Nanobody design against a nuclear transport factor 2 family protein

The target was a nuclear transport factor 2 family protein from Cellvibrionaceae.

Target sequence: MTPQALVELVTSFYHLFESGNAEAAADLLSEDIEWHNPMPEQIPFGGEYRGRAAVIAYWTELMAALEMGPMEVDQMVAQDDTVVVVGRESSTARSTGKEYQIHWVHLYKITDGKIVYVREYNHTAAMLQAFV

Starting nanobody, numbered sequentially rather than by an antibody scheme: QVQLQESGGGLVQPGGSLRLSCAASGTDDGLYSMGWYRQAPGKERELVASINLAGTTKYAESVEGRFTISRDNVKNTLYLQMNSLKPEDTAMYYCRDRIRNSWGQGTQVTVSS

Computed backbone of the complex, before any changes:
């Protein structure tokens, strides 16, 4: 795929996710998708997920734990099979009512028009204060 | 709001077994990420085992291979099977809904000869 096509795929994925269309967003994932979001123990979601069903379960827990603000994409960089996205979010932990604001990075790998790997890089120290 | 009630604690000899249960009520959505925590006198509460909605489990190093976390999504009940119990496993054991941040009142486990 061209870099332009990779960026368009990831853009569509974000649009589907933010619109609440989890099934359509999951259709852009490969069946054997690997999804990584390393988190400290005190944050009740995150870790490693394999397969569409596990990723949907992760999204479900994430939405149950957070009142998520709009995702703001600052930059996308595409090369070979990889897209790197730099963005921001403000979200509120539902259990505490505390808000956090972070910059994040998402790394995507794409094969045959499907997302096969995701790794989130979050400012977990800033997020942690909302869960304690 | 979810409410949690632990049961199954008690006095057991070293090498013995216990099964803890945690019944959840007050939820329409079932169980999300759940955990068993323990607190010995004078110590901080520590995570013993967790299971998330995807079914992924994690264990504290001190209990891995001896304890098994599981759940029954029909009964909304979390379990902890504790085998090969040691005196250092003596603690108050708490069930927690990690997403909703709700705790049970705890059940005492005492391992003594």
């Amino acid at each position: 795929m061209t870099p332009q096509a990779l960026v368009e795929l990831v853009t569509s994925f974000y649009h589907l996710f933010e619109s609440g269309n989890a099934e359509a967003a999951a259709d852009l994932l490969s069946e054997d998708i690997e999804w990584h979001n390393p988190m400290p123990e005190q944050i009740p979601f995150g870790g490693e997920y394999r397969g569409r069903a596990a990723v949907i379960a992760y999204w479900t827990e994430l939405m149950a734990a957070l009142e998520m603000g709009p995702m703001e994409v600052d930059q996308m960089v595409a090369q070979d099979d990889t897209v790197v996205v730099v963005g921001r979010e403000s979200s509120t932990a539902r259990s505490t009512g505390k808000e956090y604001q972070i910059h994040w990075v998402h790394l995507y790998k794409i094969t045959d028009g499907k997302i096969v790997y995701v790794r989130e890089y979050n400012h977990t120290a800033a997020m942690l204060q909302a869960f304690v | 709001q979810v409410q949690l009630q632990e049961s199954g604690g008690g006095l057991v000899q070293p090498g013995g077994s216990l099964r803890l249960s945690c019944a959840a009520s007050g939820t329409d959505d079932g169980l999300y990420s759940m955990g068993w925590y323990r607190q010995a006198p004078g110590k901080e509460r520590e995570l013993v085992a967790s299971i998330n909605l995807a079914g992924t489990t994690k264990y504290a190093e001190s209990v891995e291979g001896r304890f098994t976390i599981s759940r029954d999504n029909v009964k909304n009940t979390l379990y902890l099977q504790m085998n090969s119990l040691k005196p250092e496993d003596t603690a108050m054991y708490y069930c927690r809904d990690r997403i909703r941040n709700s705790w049970g009142q705890g059940t005492q486990v005492t391992v003594s000869s």

All structures and binding effects described here were predicted by computation, not measured.

1. The first candidate carried p.Ser33Tyr/p.Ala54Gln/p.Arg100Gln. In the starting binder, the Ser33 backbone hydrogen-bonded to target Glu61, Ala54 lay against target Tyr49 and target Ala54, and Arg100 grazed target Ser95. The candidate ranked far lower, leaving the start as the incumbent. No reliable pose emerged. Larger side chains at 33 and 54 may have crowded the interface, but the mutations could not be judged separately.

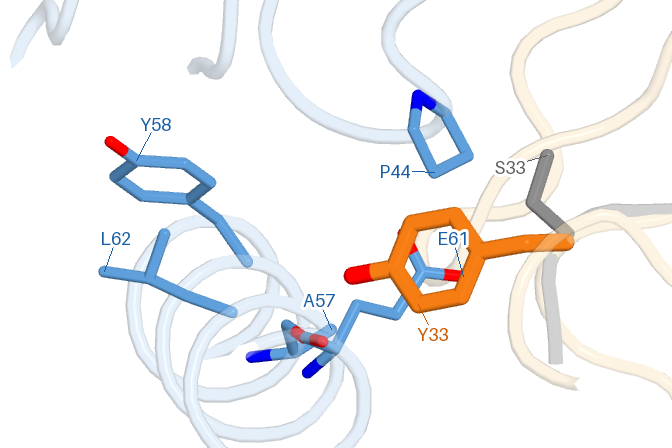
The p.Ser33Tyr mutation is overlaid on the starting pose, with the old side chain gray, the new one orange, and target residues including Pro44, Tyr58 and Glu61 blue. Here and below, any dashes link polar atoms that lie close in one sampled model; the text counts only contacts that most of the models share.

2. In p.Leu53Tyr/p.Ala54Lys/p.Arg98His, binder Ala54 changed along with two other interface residues. Leu53 in CDR2 had rested on target Ala57, Thr60 and Glu61, its backbone bonded to Glu61. Arg98 in CDR3 had met target Pro44 and hydrogen-bonded to the Glu41 backbone. The calculation strongly disfavored the combination and could not place it confidently. Histidine may have lacked arginine's reach, or CDR2 may have become too bulky.

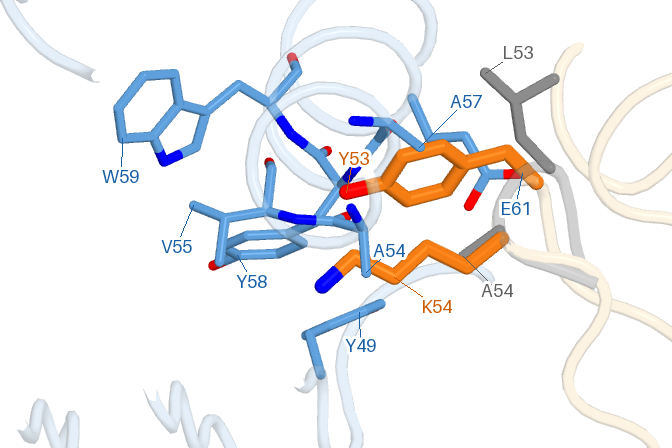
The p.Leu53Tyr/p.Ala54Lys mutations are overlaid on the starting pose near target Tyr49, Ala54, Ala57 and Glu61.

3. The mutations p.Asn52Ser/p.Leu53Phe/p.Arg98His replaced the same leucine and arginine, plus Asn52, which lightly touched target Tyr49 and Glu61. This candidate came out far behind in the prediction, with no dependable pose. It shared His98 and an aromatic residue at 53 with candidate 2, so either might have been responsible.

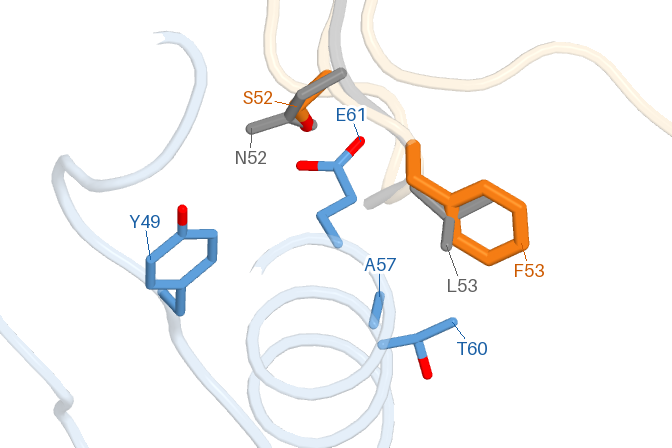
The p.Asn52Ser/p.Leu53Phe mutations are overlaid on the starting pose beside target Tyr49, Ala57, Thr60 and Glu61.

4. With p.Asn52Glu, an acid replaced the CDR2 amide that brushed target Tyr49 and Glu61. The candidate ranked higher and became the incumbent. Glu52 lay against target Tyr49 and hydrogen-bonded to it, while binder Ser33 gained packing against target Pro44 and a hydrogen bond to its backbone. A carboxylate is a good acceptor for a tyrosine hydroxyl, and these gains presumably outweighed the nearby negative charge of target Glu61.

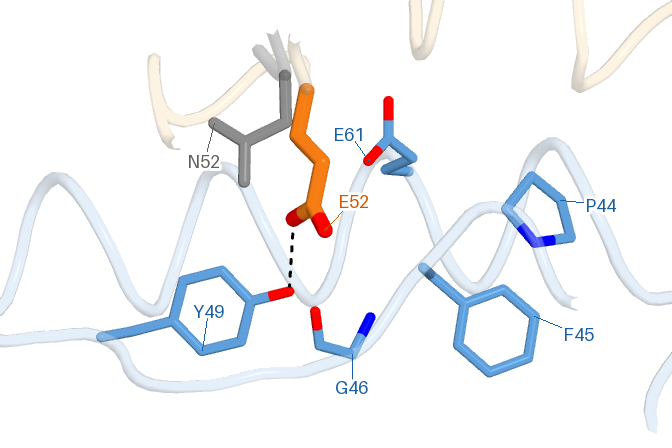
The p.Asn52Glu mutation is shown with target Pro44, Phe45, Gly46, Tyr49 and Glu61.

5. Next came p.Glu52Asn/p.Thr56Ser/p.Ile99Leu. Glu52 had bonded to target Tyr49, Thr56 had skimmed target Glu48 and Tyr49, and Ile99 had nestled among target Pro44, Glu61, Ala64 and Ala65. By the model, this candidate was much less likely to bind, and its placement was uncertain. Besides giving up the glutamate's hydrogen bond, it may have fitted poorly between the target's loop and helix, since leucine branches differently from isoleucine.

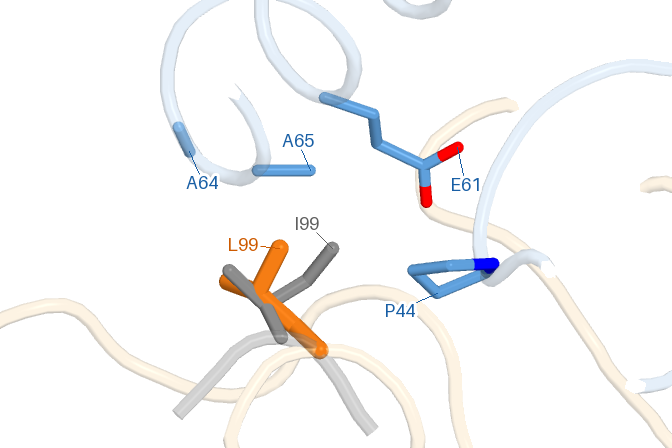
The p.Ile99Leu mutation appears among target Pro44, Glu61, Ala64 and Ala65.

6. The single mutation p.Glu52Phe put an aromatic ring in place of the acid bonded to target Tyr49. It was expected to hurt binding greatly. Phe52 leaned instead on target Pro44, Phe45 and Glu61. Neither this packing nor the removal of a like charge appeared to make up for the lost interaction with Tyr49.

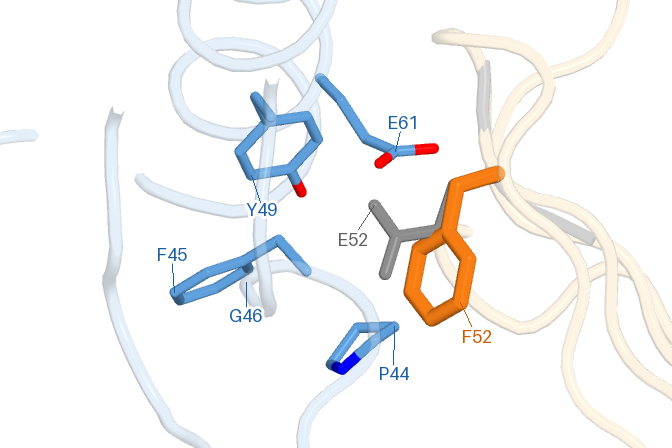
The p.Glu52Phe mutation is drawn beside target Pro44, Phe45, Tyr49 and Glu61.

7. In CDR3, p.Asn101Gly altered a residue that only just reached target Ser95. The candidate ranked far below the incumbent. Gly101 kept the same faint touch, so the contacts did not explain the result. Glycine may have made the loop too flexible.

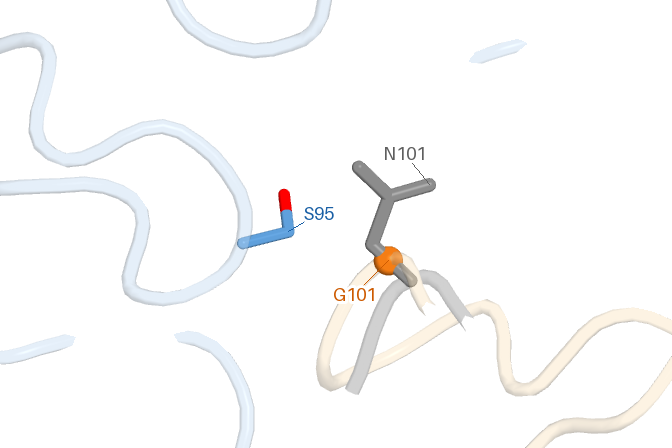
The p.Asn101Gly mutation is shown near target Ser95.

8. In CDR1, p.Tyr32Ala removed a ring that lay against target Glu61 and Ala64. The calculation heavily disfavored it and found no convincing pose. As a lone mutation, it suggested that Tyr32 mattered in its own right, probably by covering helix surface that a methyl group could not reach.

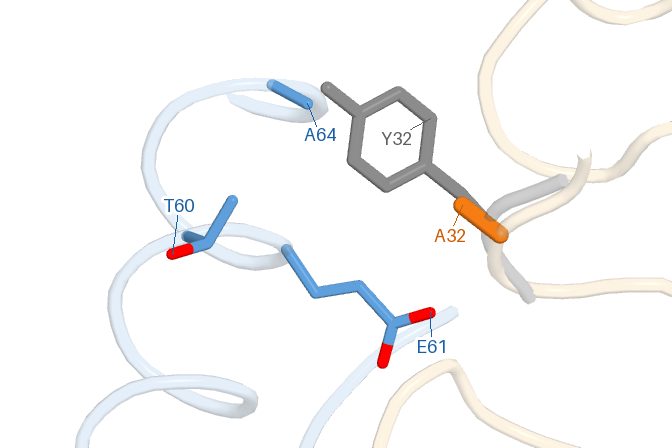
The p.Tyr32Ala mutation appears with target Thr60, Glu61 and Ala64.

9. The set p.Glu52Trp/p.Leu53Ser/p.Arg98Tyr changed the residues that engaged, respectively, the target's Tyr49, its helix around Glu61, and its loop at Glu41 and Pro44. The prediction put it far behind. The nanobody docked differently, with Trp52 on target Met68, Gly69 and Pro70, and Ser53 on target Glu18. Tyr98 met target Pro70 and Glu72 and bonded backbone to backbone with Val73. These contacts apparently made a poor substitute for the original site.

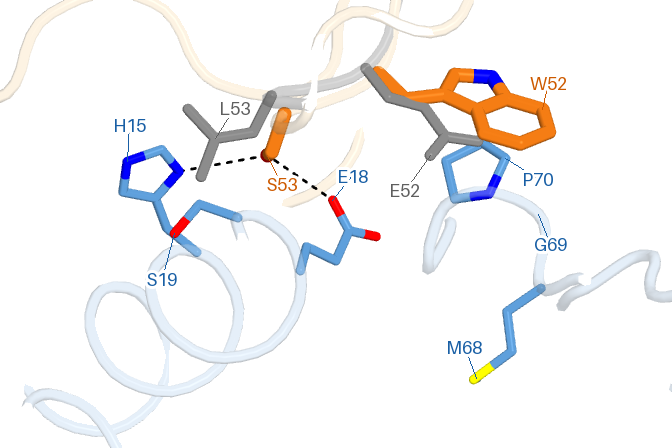
The p.Glu52Trp/p.Leu53Ser mutations appear near target Glu18, Met68, Gly69 and Pro70, with the incumbent overlaid on the candidate's pose.

10. With p.Glu52Asn/p.Ile99Leu/p.Asn101Pro, the mutations fell on the partner of target Tyr49, the isoleucine between target Pro44 and the helix, and the asparagine near target Ser95. The candidate ranked much lower. In its altered pose, Asn52 had no lasting contact, Leu99 sat against target Tyr14, His15, Glu18, Met71 and Val73, and Pro101 met target Val73 and Gln75. Proline might have reshaped CDR3, though the other two mutations had also fared poorly in candidate 5.

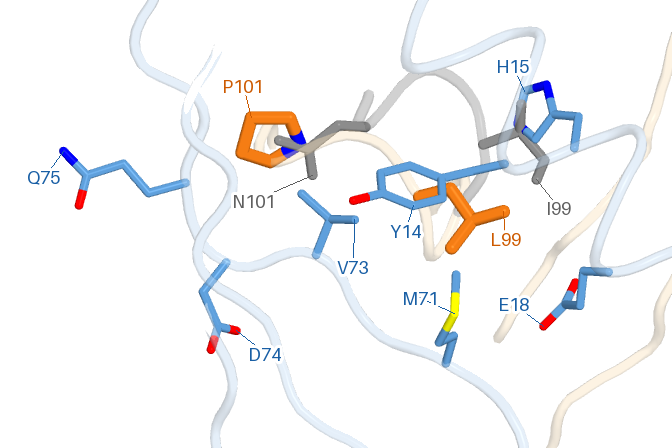
The p.Ile99Leu/p.Asn101Pro mutations appear near target Tyr14, His15, Glu18, Val73 and Gln75, with the incumbent overlaid on the candidate's pose.

11. The mutation p.Arg100Tyr replaced a CDR3 arginine that made no consistent target contact in the incumbent. The model judged it far less likely to bind and gave no reliable pose. Direct contacts offered no explanation, although arginine might have supported the loop's shape or complemented the acidic site from a distance.

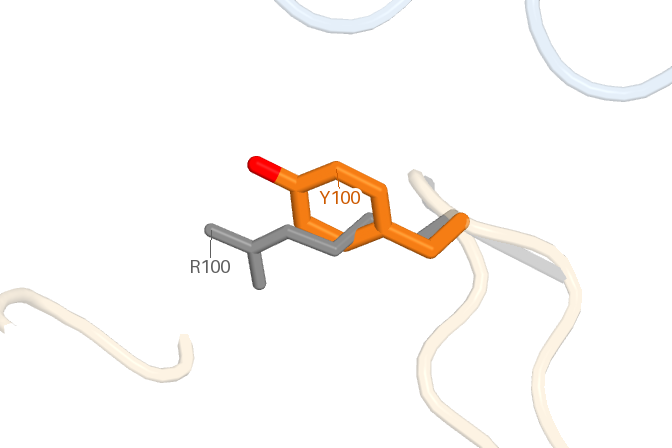
The p.Arg100Tyr mutation is overlaid on the incumbent's pose, with no target residue close enough to draw.

12. With p.Asn101Asp, the amide grazing target Ser95 became an acid of similar size. This was expected to hurt considerably, and the binder could not be placed with confidence. So faint a contact did not account for the effect. Extra negative charge may have been unwelcome in a binder already carrying Glu52.

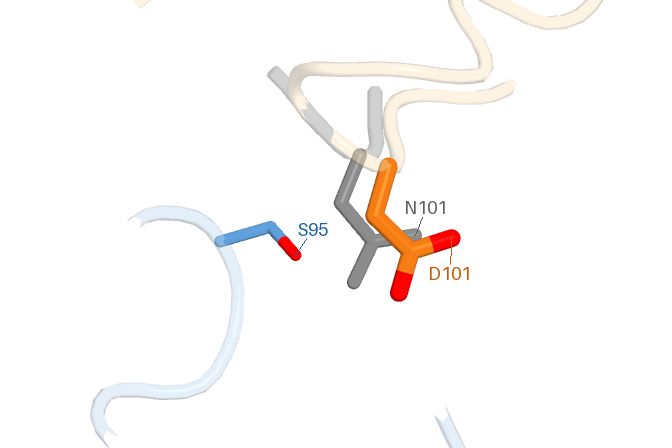
The p.Asn101Asp mutation is drawn beside target Ser95.

13. The combination p.Tyr32Gly/p.Arg98Lys/p.Ile99Val changed the ring on target Glu61 and Ala64, the arginine bonded to the target Glu41 backbone, and the isoleucine spanning target Pro44 and the helix. It was strongly disfavored by the calculation, with no settled pose. Given candidate 8, losing the tyrosine could have been enough, so the two conservative CDR3 mutations could not be assessed.

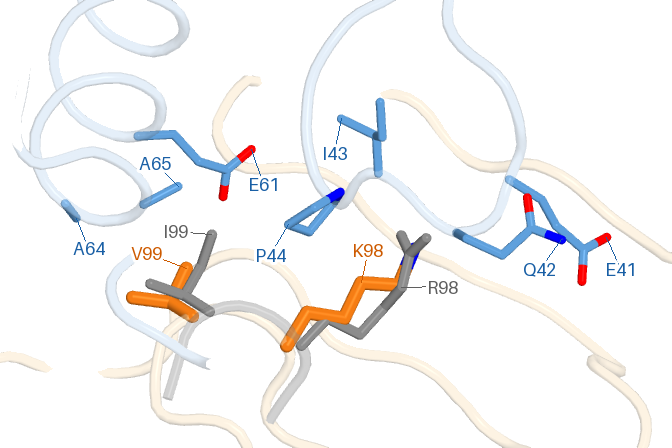
The p.Arg98Lys/p.Ile99Val mutations are overlaid on the incumbent's pose near target Glu41, Pro44, Glu61, Ala64 and Ala65.

14. The mutations p.Glu52Asn/p.Thr56Asn/p.Asn101Asp replaced the acid bonded to target Tyr49, the threonine skimming target Glu48 and Tyr49, and the asparagine near target Ser95. The candidate came out far ahead in the prediction and became the incumbent, with all three mutations retained. Asn56 hydrogen-bonded to the backbone of target Glu48. Asn52 again only brushed target Tyr49 and Glu61, Asp101 grazed target Ser95, and binder Ser33 lost its interactions with target Pro44. The longer amide at 56 plausibly helped by reaching the target strand, but it was never tested alone. Asp101 had been disfavored in candidate 12, so context seemed to matter: removing the charge at 52 may have offset adding one at 101.

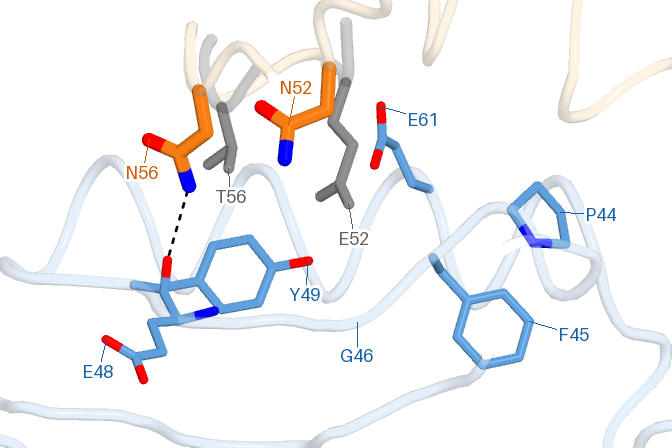
The p.Glu52Asn/p.Thr56Asn mutations are shown with target Pro44, Glu48, Tyr49 and Glu61.

15. The mutation p.Asp101Val exchanged the acid at the edge of target Ser95 for a branched hydrophobic residue. It ranked far lower and yielded no trustworthy pose. As with glycine at this position, an effect on CDR3 conformation seemed likelier than the loss of a useful contact.

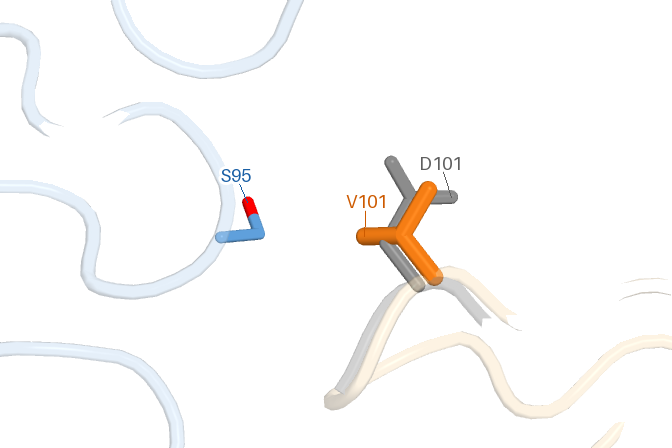
The p.Asp101Val mutation appears next to target Ser95.

16. In p.Tyr32Asn/p.Leu53Asp/p.Arg100Leu, the outgoing tyrosine and leucine had together covered target Ala57, Thr60, Glu61 and Ala64, while the arginine had just reached target Ser95. By the model, binding became much less likely, and no clear pose remained. The polar replacements probably sacrificed packing on the helix, and Asp53 may also have been repelled by target Glu61.

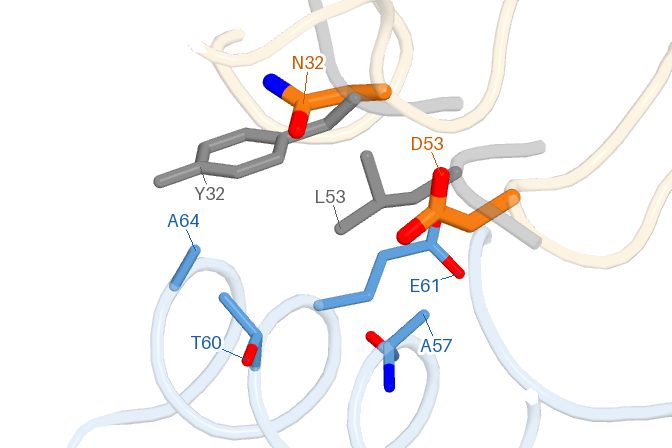
The p.Tyr32Asn/p.Leu53Asp mutations are drawn with target Ala57, Thr60, Glu61 and Ala64.

17. The mutation p.Ser33Leu enlarged the CDR1 residue whose backbone bonded to target Glu61. It fell far behind in the prediction, without a credible pose. Leucine could in principle have made the same backbone bond, so crowding was the likelier cause, consistent with the tyrosine in candidate 1.

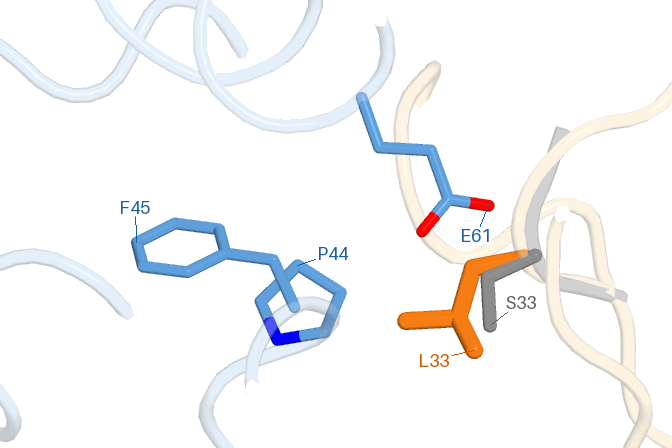
The p.Ser33Leu mutation is overlaid on the incumbent's pose beside target Pro44, Phe45 and Glu61.

Candidate 14 was the best design overall, ranking far above the start with a confidently predicted interface. Because position 52 had returned to asparagine, its net mutations were p.Thr56Asn/p.Asn101Asp.

Final sequence: QVQLQESGGGLVQPGGSLRLSCAASGTDDGLYSMGWYRQAPGKERELVASINLAGNTKYAESVEGRFTISRDNVKNTLYLQMNSLKPEDTAMYYCRDRIRDSWGQGTQVTVSS

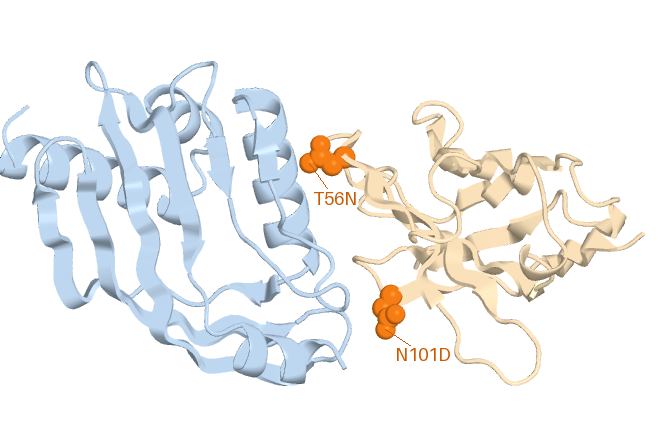
The whole final complex is shown with the target pale blue, the binder pale orange, and the side chains that differ from the start as orange spheres.

The predictions favored a binder that covered the target helix from Ala57 to Ala65 with an aromatic Tyr32 and aliphatic Leu53 and Ile99, while the backbones of binder residues 33 and 53 hydrogen-bonded to target Glu61. At the target loop, the long Arg98 side chain reached the Glu41 backbone and Pro44, and framework Leu47 rested against Glu41. Along the target strand, the best design placed a small Ala54 against target Tyr49 and an Asn56 amide at the target Glu48 backbone. Binder positions 52 and 101 were best treated in combination: glutamate was favored at 52 in the starting background, but aspartate at 101 only alongside Asn52 and Asn56.

The predictions disfavored bulk at binder position 33, loss of the ring at 32, aromatic residues at 52, tyrosine in place of Arg100, and glycine or valine at 101, even though those last two positions hardly met the target. Every candidate that altered binder Leu53, Ala54, Arg98 or Ile99 also ranked far lower, which argued for keeping them, although none was mutated alone.